Side-chain changes in a nanobody against a bacterial DUF2283 domain-containing protein

The target, a bacterial DUF2283 domain-containing protein: MKLMYDKDEDILTIELSPEAPIDHAEQSGSVIVHLSPKGEPVLLEILDASEFLSSVREVVLRGEKGLAVA

The starting nanobody: QVQLQESGGGLVQPGGSLRLSCAASGFPISLFTMNWVRQAPGEGREWVSSIKKRKGKTYYADSVKGRFTIARDNVKNTLYLLMDSLKSDDTAVYYCARSAYTRIGNLDLIDSWGQGTQVTVSS

Backbone model:
Amino acid sequence: MKLMYDKDEDILTIELSPEAPIDHAEQSGSVIVHLSPKGEPVLLEILDASEFLSSVREVVLRGEKGLAVA
Amino acid sequence: QVQLQESGGGLVQPGGSLRLSCAASGFPISLFTMNWVRQAPGEGREWVSSIKKRKGKTYYADSVKGRFTIARDNVKNTLYLLMDSLKSDDTAVYYCARSAYTRIGNLDLIDSWGQGTQVTVSS
Repeated sequence: MKLMYDKDEDILTIELSPEAPIDHAEQSGSVIVHLSPKGEPVLLEILDASEFLSSVREVVLRGEKGLAVA
Repeated sequence: QVQLQESGGGLVQPGGSLRLSCAASGFPISLFTMNWVRQAPGEGREWVSSIKKRKGKTYYADSVKGRFTIARDNVKNTLYLLMDSLKSDDTAVYYCARSAYTRIGNLDLIDSWGQGTQVTVSS
């Protein structure tokens, strides 16, 4: 599984099954899924990804109290 | 079914202008990075310009910057390349090309190609 981030577009791309051919895409809110002709998810894109990642980081840090080493 | 159909090529004099069109079907172009790629006789394919999905930020090869303009019409689902100040070096087959990735200039990431339209700039 490979992650790529486009800073200019603020899009996080996650390769799910990159060997499969891409046919079409569907968008639901801040998520785009690129699908094969058989309907397999090939790529997942998270739009406005900096907000998403900031929220994920905050949740992880809150759950890992005492992990930080100064 | 994904289809890309280019049109608008032709013979022009140096300094002339052309507008290329690419009618896309089977997918909304706003969700893909759309590209123009050209191939001069006896040469490999050369990336020319891209417009990224959603916000539509545009990118150009140095050889065409300031002379070419990429644009899209999401309602007509059509990609355009406005070519001004044409030179003989611009003579090529121009391809419309689709990528699901936001990375620019990597032809290996193109998943669909049109059949091309010939542009000939004759001195």

The site lies mostly on the target's strands, where acidic residues such as Asp6, Glu15 and Glu45 mix with nonpolar ones such as Met4, Ile11, Leu43 and Leu47. Target loops add Asp8, Glu9, Ile22 and Asp48. All structures and outcomes here are computed, and none has been checked by experiment. Numbering is sequential along each chain and follows no antibody scheme. Each variant changes one nanobody residue in the running best, initially the starting design, and is compared with it.

Arg98 in CDR3 hydrogen-bonds to the backbone of target Ile22 and Asp23. What does Arg98Lys do?

It is predicted to weaken binding. Lysine keeps only the Asp23 bond, although binder Val2 and Asp111 gain contacts nearby. Arginine's broad guanidinium group probably bridges the backbone better than a single amine.

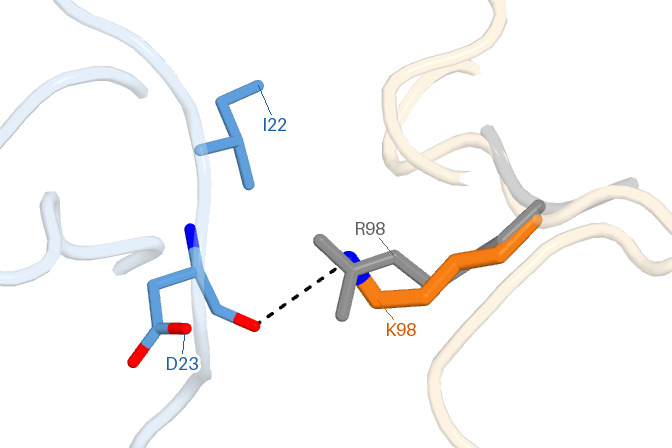
Arg98Lys, with the old side chain gray, the new one orange, and target Ile22 and Asp23 blue. The close-ups each come from a single predicted structure, whose polar contacts are dashed; only those that persist from model to model count as bonds in the text.

Thr102 in CDR3 rests against target Asp6 and hydrogen-bonds to it. How does Thr102Asn fare?

This variant underperforms in silico. Asparagine keeps both interactions, and binder Leu31 gains contact with target Ile32, so the contacts do not explain the result.

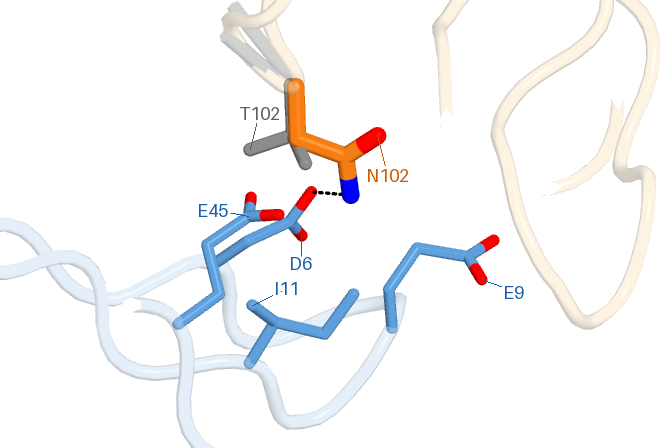
Thr102Asn beside target Asp6, Glu9, Ile11 and Glu45.

Tyr101 in CDR3 lies against target Met4, Glu15 and Leu43, with a hydrogen bond to Glu15. What follows from Tyr101Arg?

The variant is predicted to bind worse, and it cannot be placed reliably on the target. Arginine could complement Glu15, but it may be a poor substitute for a ring against the nonpolar residues.

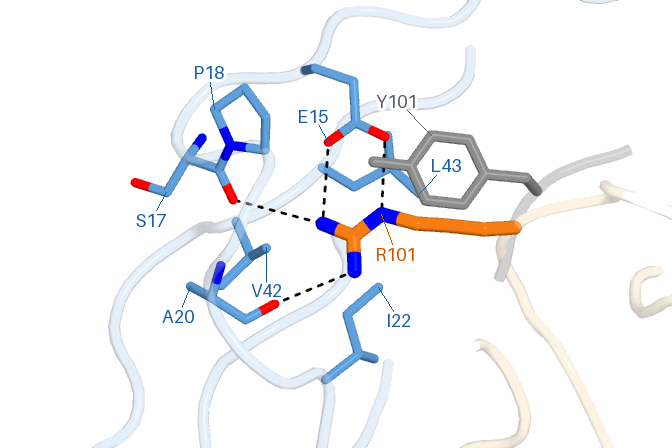
Tyr101Arg near target Glu15, Pro18, Ile22 and Leu43.

Lys57 in CDR2 forms a salt bridge with target Asp8. What is the effect of Lys57Phe?

The change is predicted to strengthen binding and joins the running best. Phenylalanine lies against Asp8, suggesting that a broad ring covering this loop is worth more than the charge pair.

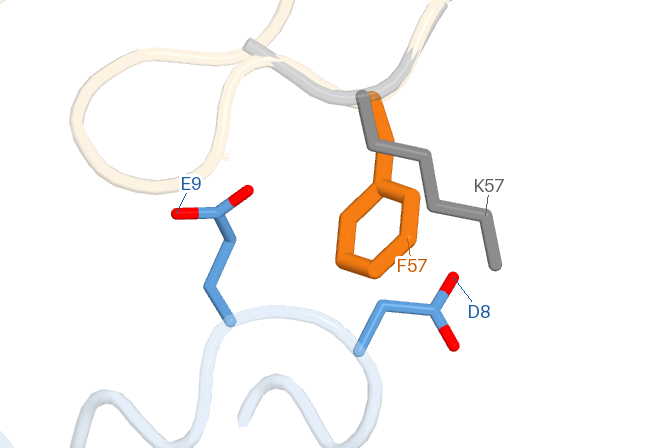
Lys57Phe beside target Asp8 and Glu9.

Binder Tyr101 spans target Met4, Glu15 and Leu43. How does Tyr101Met compare?

It is predicted to impair binding severely. Methionine reaches only Met4, and the Glu15 hydrogen bond disappears. Target Ile22 also trades contact with binder Ala100 for Phe32. The position seems to need tyrosine's combination of ring and hydroxyl.

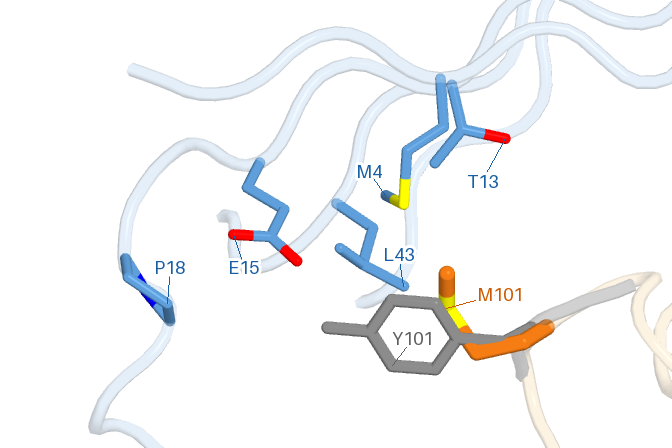
Tyr101Met among target Met4, Glu15 and Leu43.

Phe32 in CDR1 sits against target His24, Ala25 and His34. What happens with Phe32Thr?

Predicted binding weakens. Threonine makes no lasting contact, probably because it is too short to reach the histidines, and a new contact between binder Asp111 and target Ile22 does not compensate.

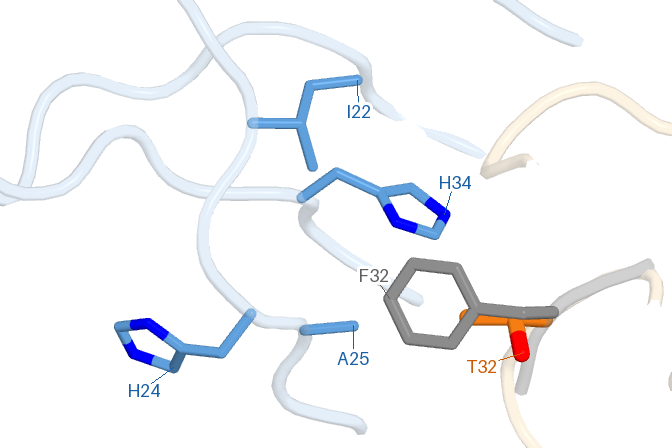
Phe32Thr facing target His24, Ala25 and His34.

Lys53 in CDR2 touches target Ile11 and forms a salt bridge with Glu45. What does Lys53Ser do?

The variant is predicted to bind far worse. Serine only grazes target Glu9 and Ile11, though binder Phe57 gains contact with Glu9. Lysine likely suits this spot because its hydrocarbon stem covers Ile11 while its charge reaches Glu45.

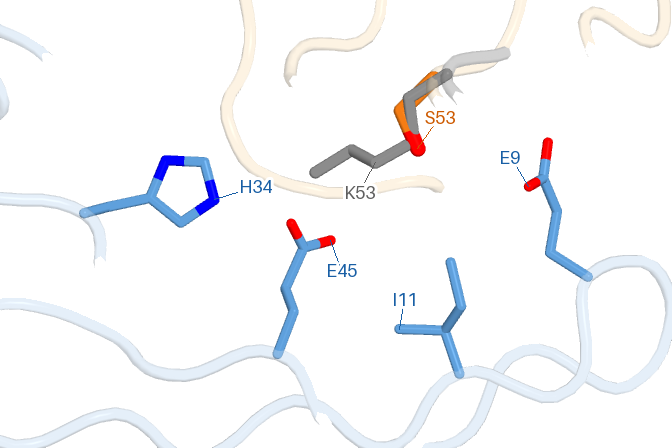
Lys53Ser with target Glu9, Ile11, His34 and Glu45.

Lys52 in CDR2 makes a salt bridge with target Asp6 and touches Glu9. How does Lys52Gln fare?

It underperforms badly in silico and yields no dependable model of the complex. One reading is that glutamine keeps much of lysine's bulk while giving up the charge that pairs with Asp6.

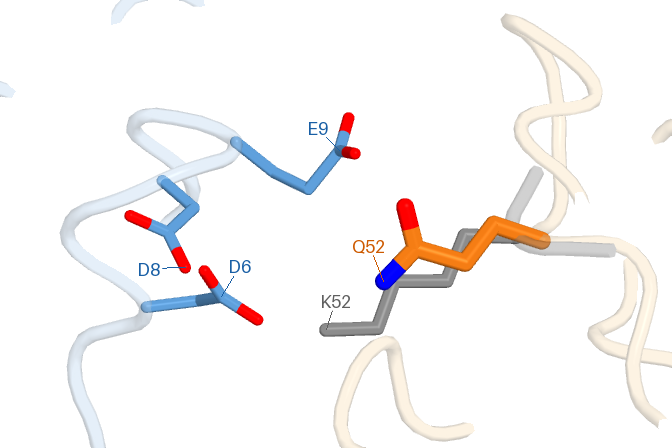
Lys52Gln near target Asp6, Asp8 and Glu9.

With Phe57 in place, binder Arg98 still bonds to the backbone of target Ile22 and Asp23. What does Arg98Lys do in this setting?

Again it is predicted to impair binding. Only the Asp23 bond survives, which supports the idea that arginine's forked tip fits this stretch of backbone better.

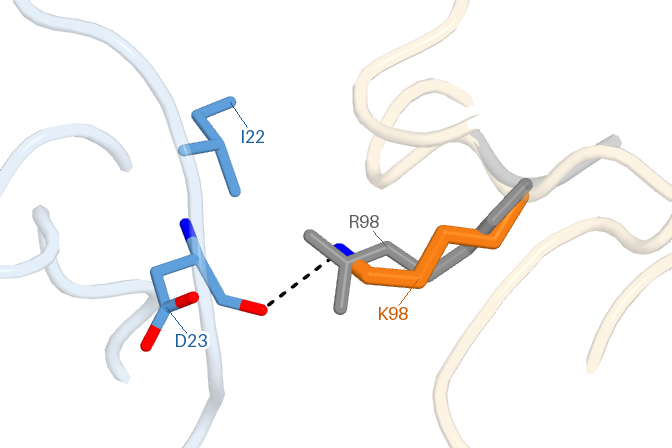
Arg98Lys beside target Ile22 and Asp23.

Ala100 in CDR3 contacts target Ile22 and His34. What comes of Ala100Ile?

The change is predicted to weaken binding greatly. No reliable bound arrangement emerges, so the cause is uncertain, but a branched side chain may be too large for the space alanine occupies.

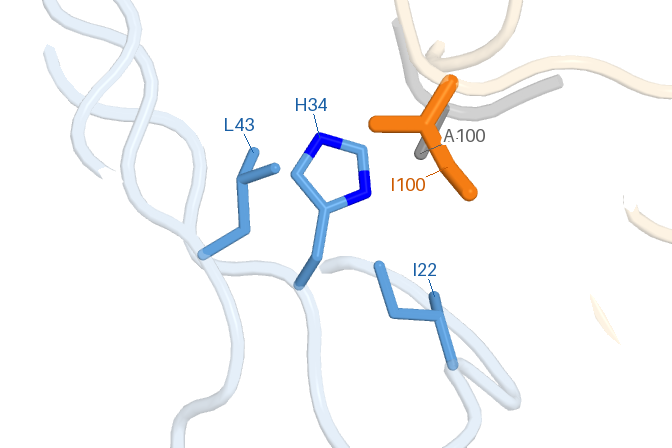
Ala100Ile with target Ile22, His34 and Leu43.

Arg54 in CDR2 touches target Leu47, forms a salt bridge with Asp48 and has a backbone hydrogen bond to Glu9. How does Arg54His compare?

It outperforms the running best in silico and is carried forward. Histidine keeps the Glu9 bond, hydrogen-bonds to Asp48 and nestles against Glu9, Ile11 and Leu47. Binder Gly56 and Phe57 gain backbone bonds to Glu9, so the compact ring may let the loop settle closer.

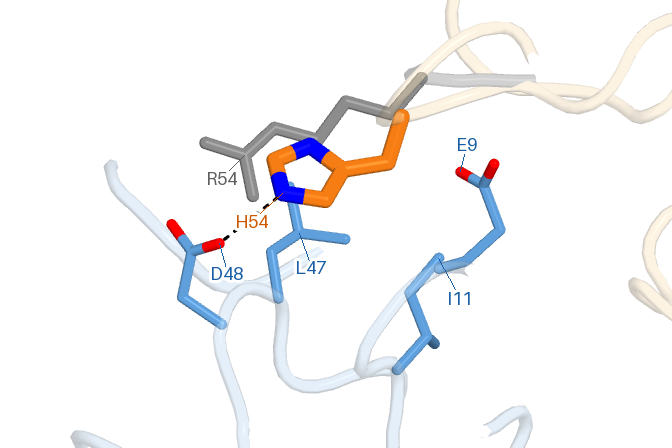
Arg54His among target Glu9, Ile11, Leu47 and Asp48.

Binder Lys52 still pairs with target Asp6 and touches Glu9. What is the effect of Lys52Gly?

The variant is predicted to bind better and becomes the running best. Glycine hardly meets Glu9, but binder Lys53 gains a backbone bond to it, Lys55 a salt bridge with target Asp48, and Thr102 contact with target Ile11. Binder His54 loses its packing against Glu9, and Arg98 its bond to target Ile22. Removing the side chain may give CDR2 room or flexibility that outweighs the lost salt bridge.

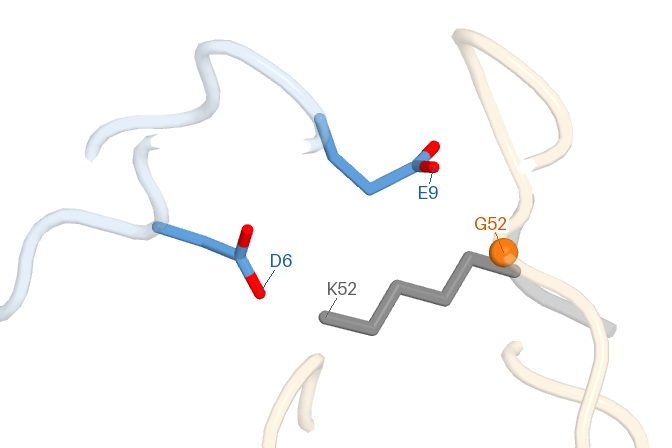
Lys52Gly beside target Asp6 and Glu9.

Binder Gly52 only brushes target Glu9. What does Gly52Leu do?

It is predicted to impair binding sharply, and the nanobody's placement becomes uncertain. Leucine probably crowds the loop without offering any charge to the nearby acids.

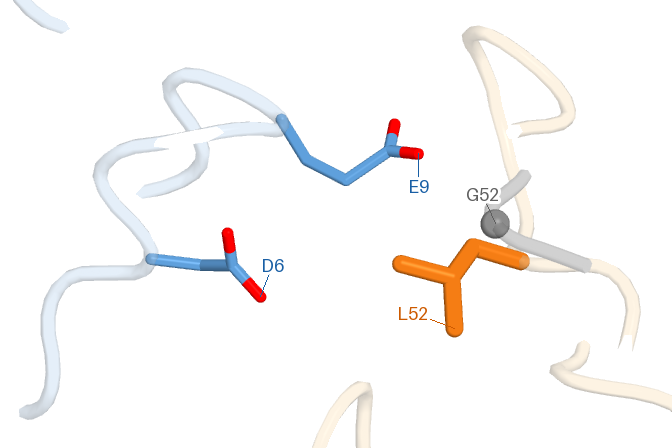
Gly52Leu beside target Asp6 and Glu9.

Binder Phe57 covers target Asp8 and makes a backbone hydrogen bond to Glu9. How does Phe57Leu fare?

This variant is predicted to bind worse. Leucine touches Asp8 and Glu9, but binder positions 53, 54 and 57 lose their backbone bonds to Glu9, and Lys55 loses its salt bridge. Gains elsewhere, including a bond from binder Tyr59 to Glu9, fall short. The flat ring may help hold CDR2 in register.

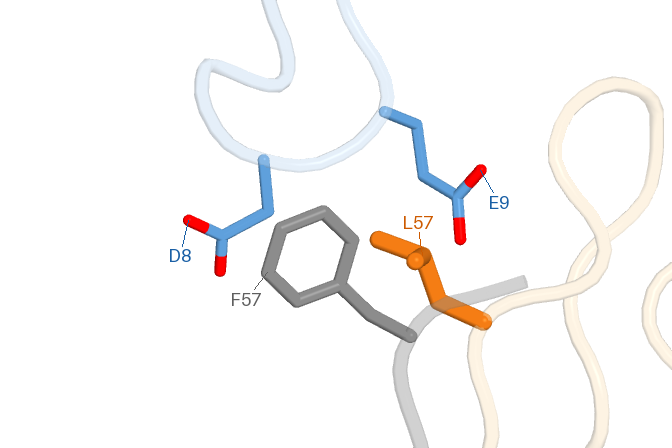
Phe57Leu next to target Asp8 and Glu9.

Binder Thr102 now touches target Ile11 as well as Asp6, its hydrogen-bond partner. What happens with Thr102Gly?

Predicted binding weakens greatly. Glycine holds no stable contact, and binder Ala100 loses target Ile22, although Tyr59 and Tyr101 pick up target Asp8 and Thr13, respectively. The loss of threonine's hydroxyl and methyl groups is the likely cost.

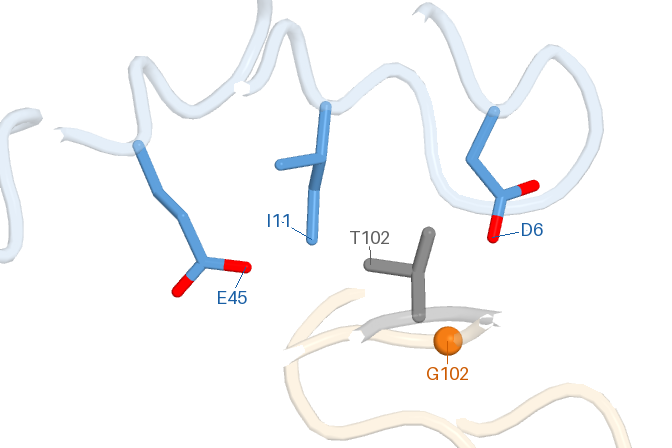
Thr102Gly with target Asp6, Ile11 and Glu45.

Binder Gly52 has just a glancing contact with target Glu9. What follows from Gly52Tyr?

The variant underperforms by a wide margin in silico, with no trustworthy bound structure. As with glutamine and leucine, uncharged bulk seems poorly tolerated here.

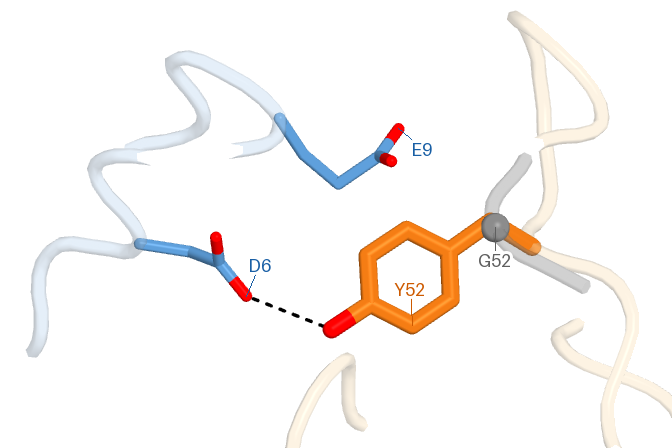
Gly52Tyr near target Asp6 and Glu9.

Binder Thr102 bonds to target Asp6 and leans on Ile11. How does Thr102Lys compare?

It is predicted to bind far worse, despite new salt bridges with target Asp6 and Asp8. The Ile11 contact goes, binder Lys53 loses its bond to target Glu9, and His54 and Lys55 lose contacts with target Asp48. The long side chain may reach its partners at the expense of CDR2's fit.

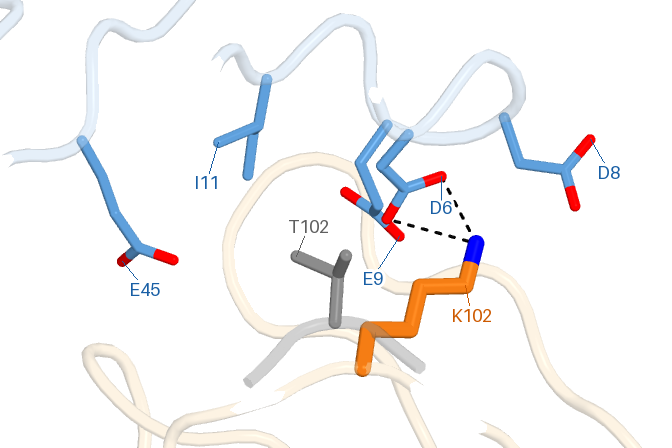
Thr102Lys among target Asp6, Asp8, Glu9 and Ile11.

Leu31 in CDR1 rests on target Ala25, Glu26, Gln27 and Ile32. What does Leu31Phe do?

The change is predicted to weaken binding markedly. Phenylalanine keeps the other partners but misses Ile32, and binder Lys53 loses its backbone bond to target Glu9. The rigid ring may fit this patch poorly and shift the nanobody.

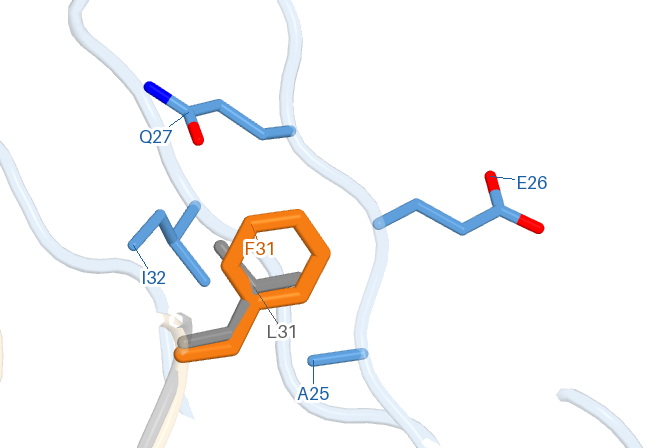
Leu31Phe with target Ala25, Glu26, Gln27 and Ile32.

Asp111 in CDR3 scarcely reaches target Ile22. What comes of Asp111Met?

Predicted binding is essentially unchanged, and the running best keeps aspartate. Methionine does settle against Ile22, but this contact may be too peripheral to matter.

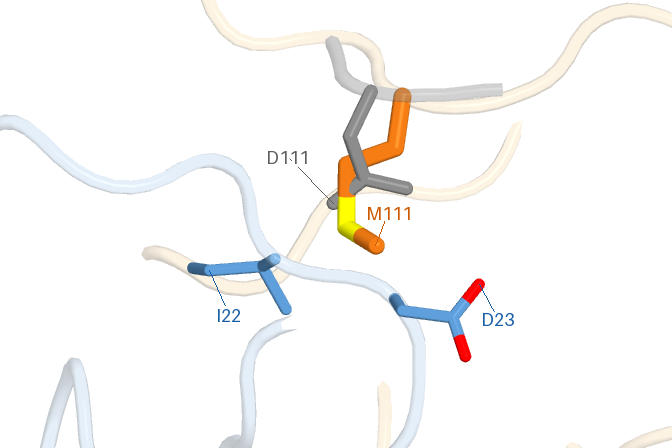
Asp111Met beside target Ile22 and Asp23.

The best design overall carries Lys52Gly, Arg54His and Lys57Phe, all in CDR2. It is predicted to bind far better than the start, with a confidently modelled interface.

Its sequence: QVQLQESGGGLVQPGGSLRLSCAASGFPISLFTMNWVRQAPGEGREWVSSIGKHKGFTYYADSVKGRFTIARDNVKNTLYLLMDSLKSDDTAVYYCARSAYTRIGNLDLIDSWGQGTQVTVSS

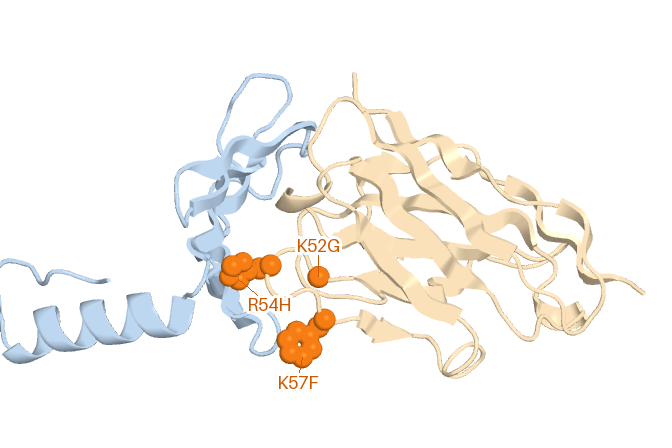
The final complex, with the target pale blue, the nanobody pale orange and the side chains that differ from the start as orange spheres.

Against this target, the predictions favor a CDR2 whose backbone hydrogen-bonds to target Glu9. That loop does best with glycine at 52, a long positive lysine at 53 for target Ile11 and Glu45, histidine at 54 against target Ile11, Leu47 and Asp48, and an aromatic ring at 57 over target Asp8. In CDR3 they favor arginine at 98 for the target backbone, a small alanine at 100, tyrosine at 101 for target Met4, Glu15 and Leu43, and a compact threonine at 102 for target Asp6 and Ile11. In CDR1 they favor leucine at 31, reaching target Ile32, and phenylalanine at 32 against the target's histidines.

They disfavor uncharged bulk at binder position 52, larger side chains at 31 and 100, trimming 53 or 102, and removing the rings at 32, 57 and 101. Although the site is acidic, positive charge is no general remedy: a salt bridge appears to help predicted binding when its side chain also fits the surrounding loops.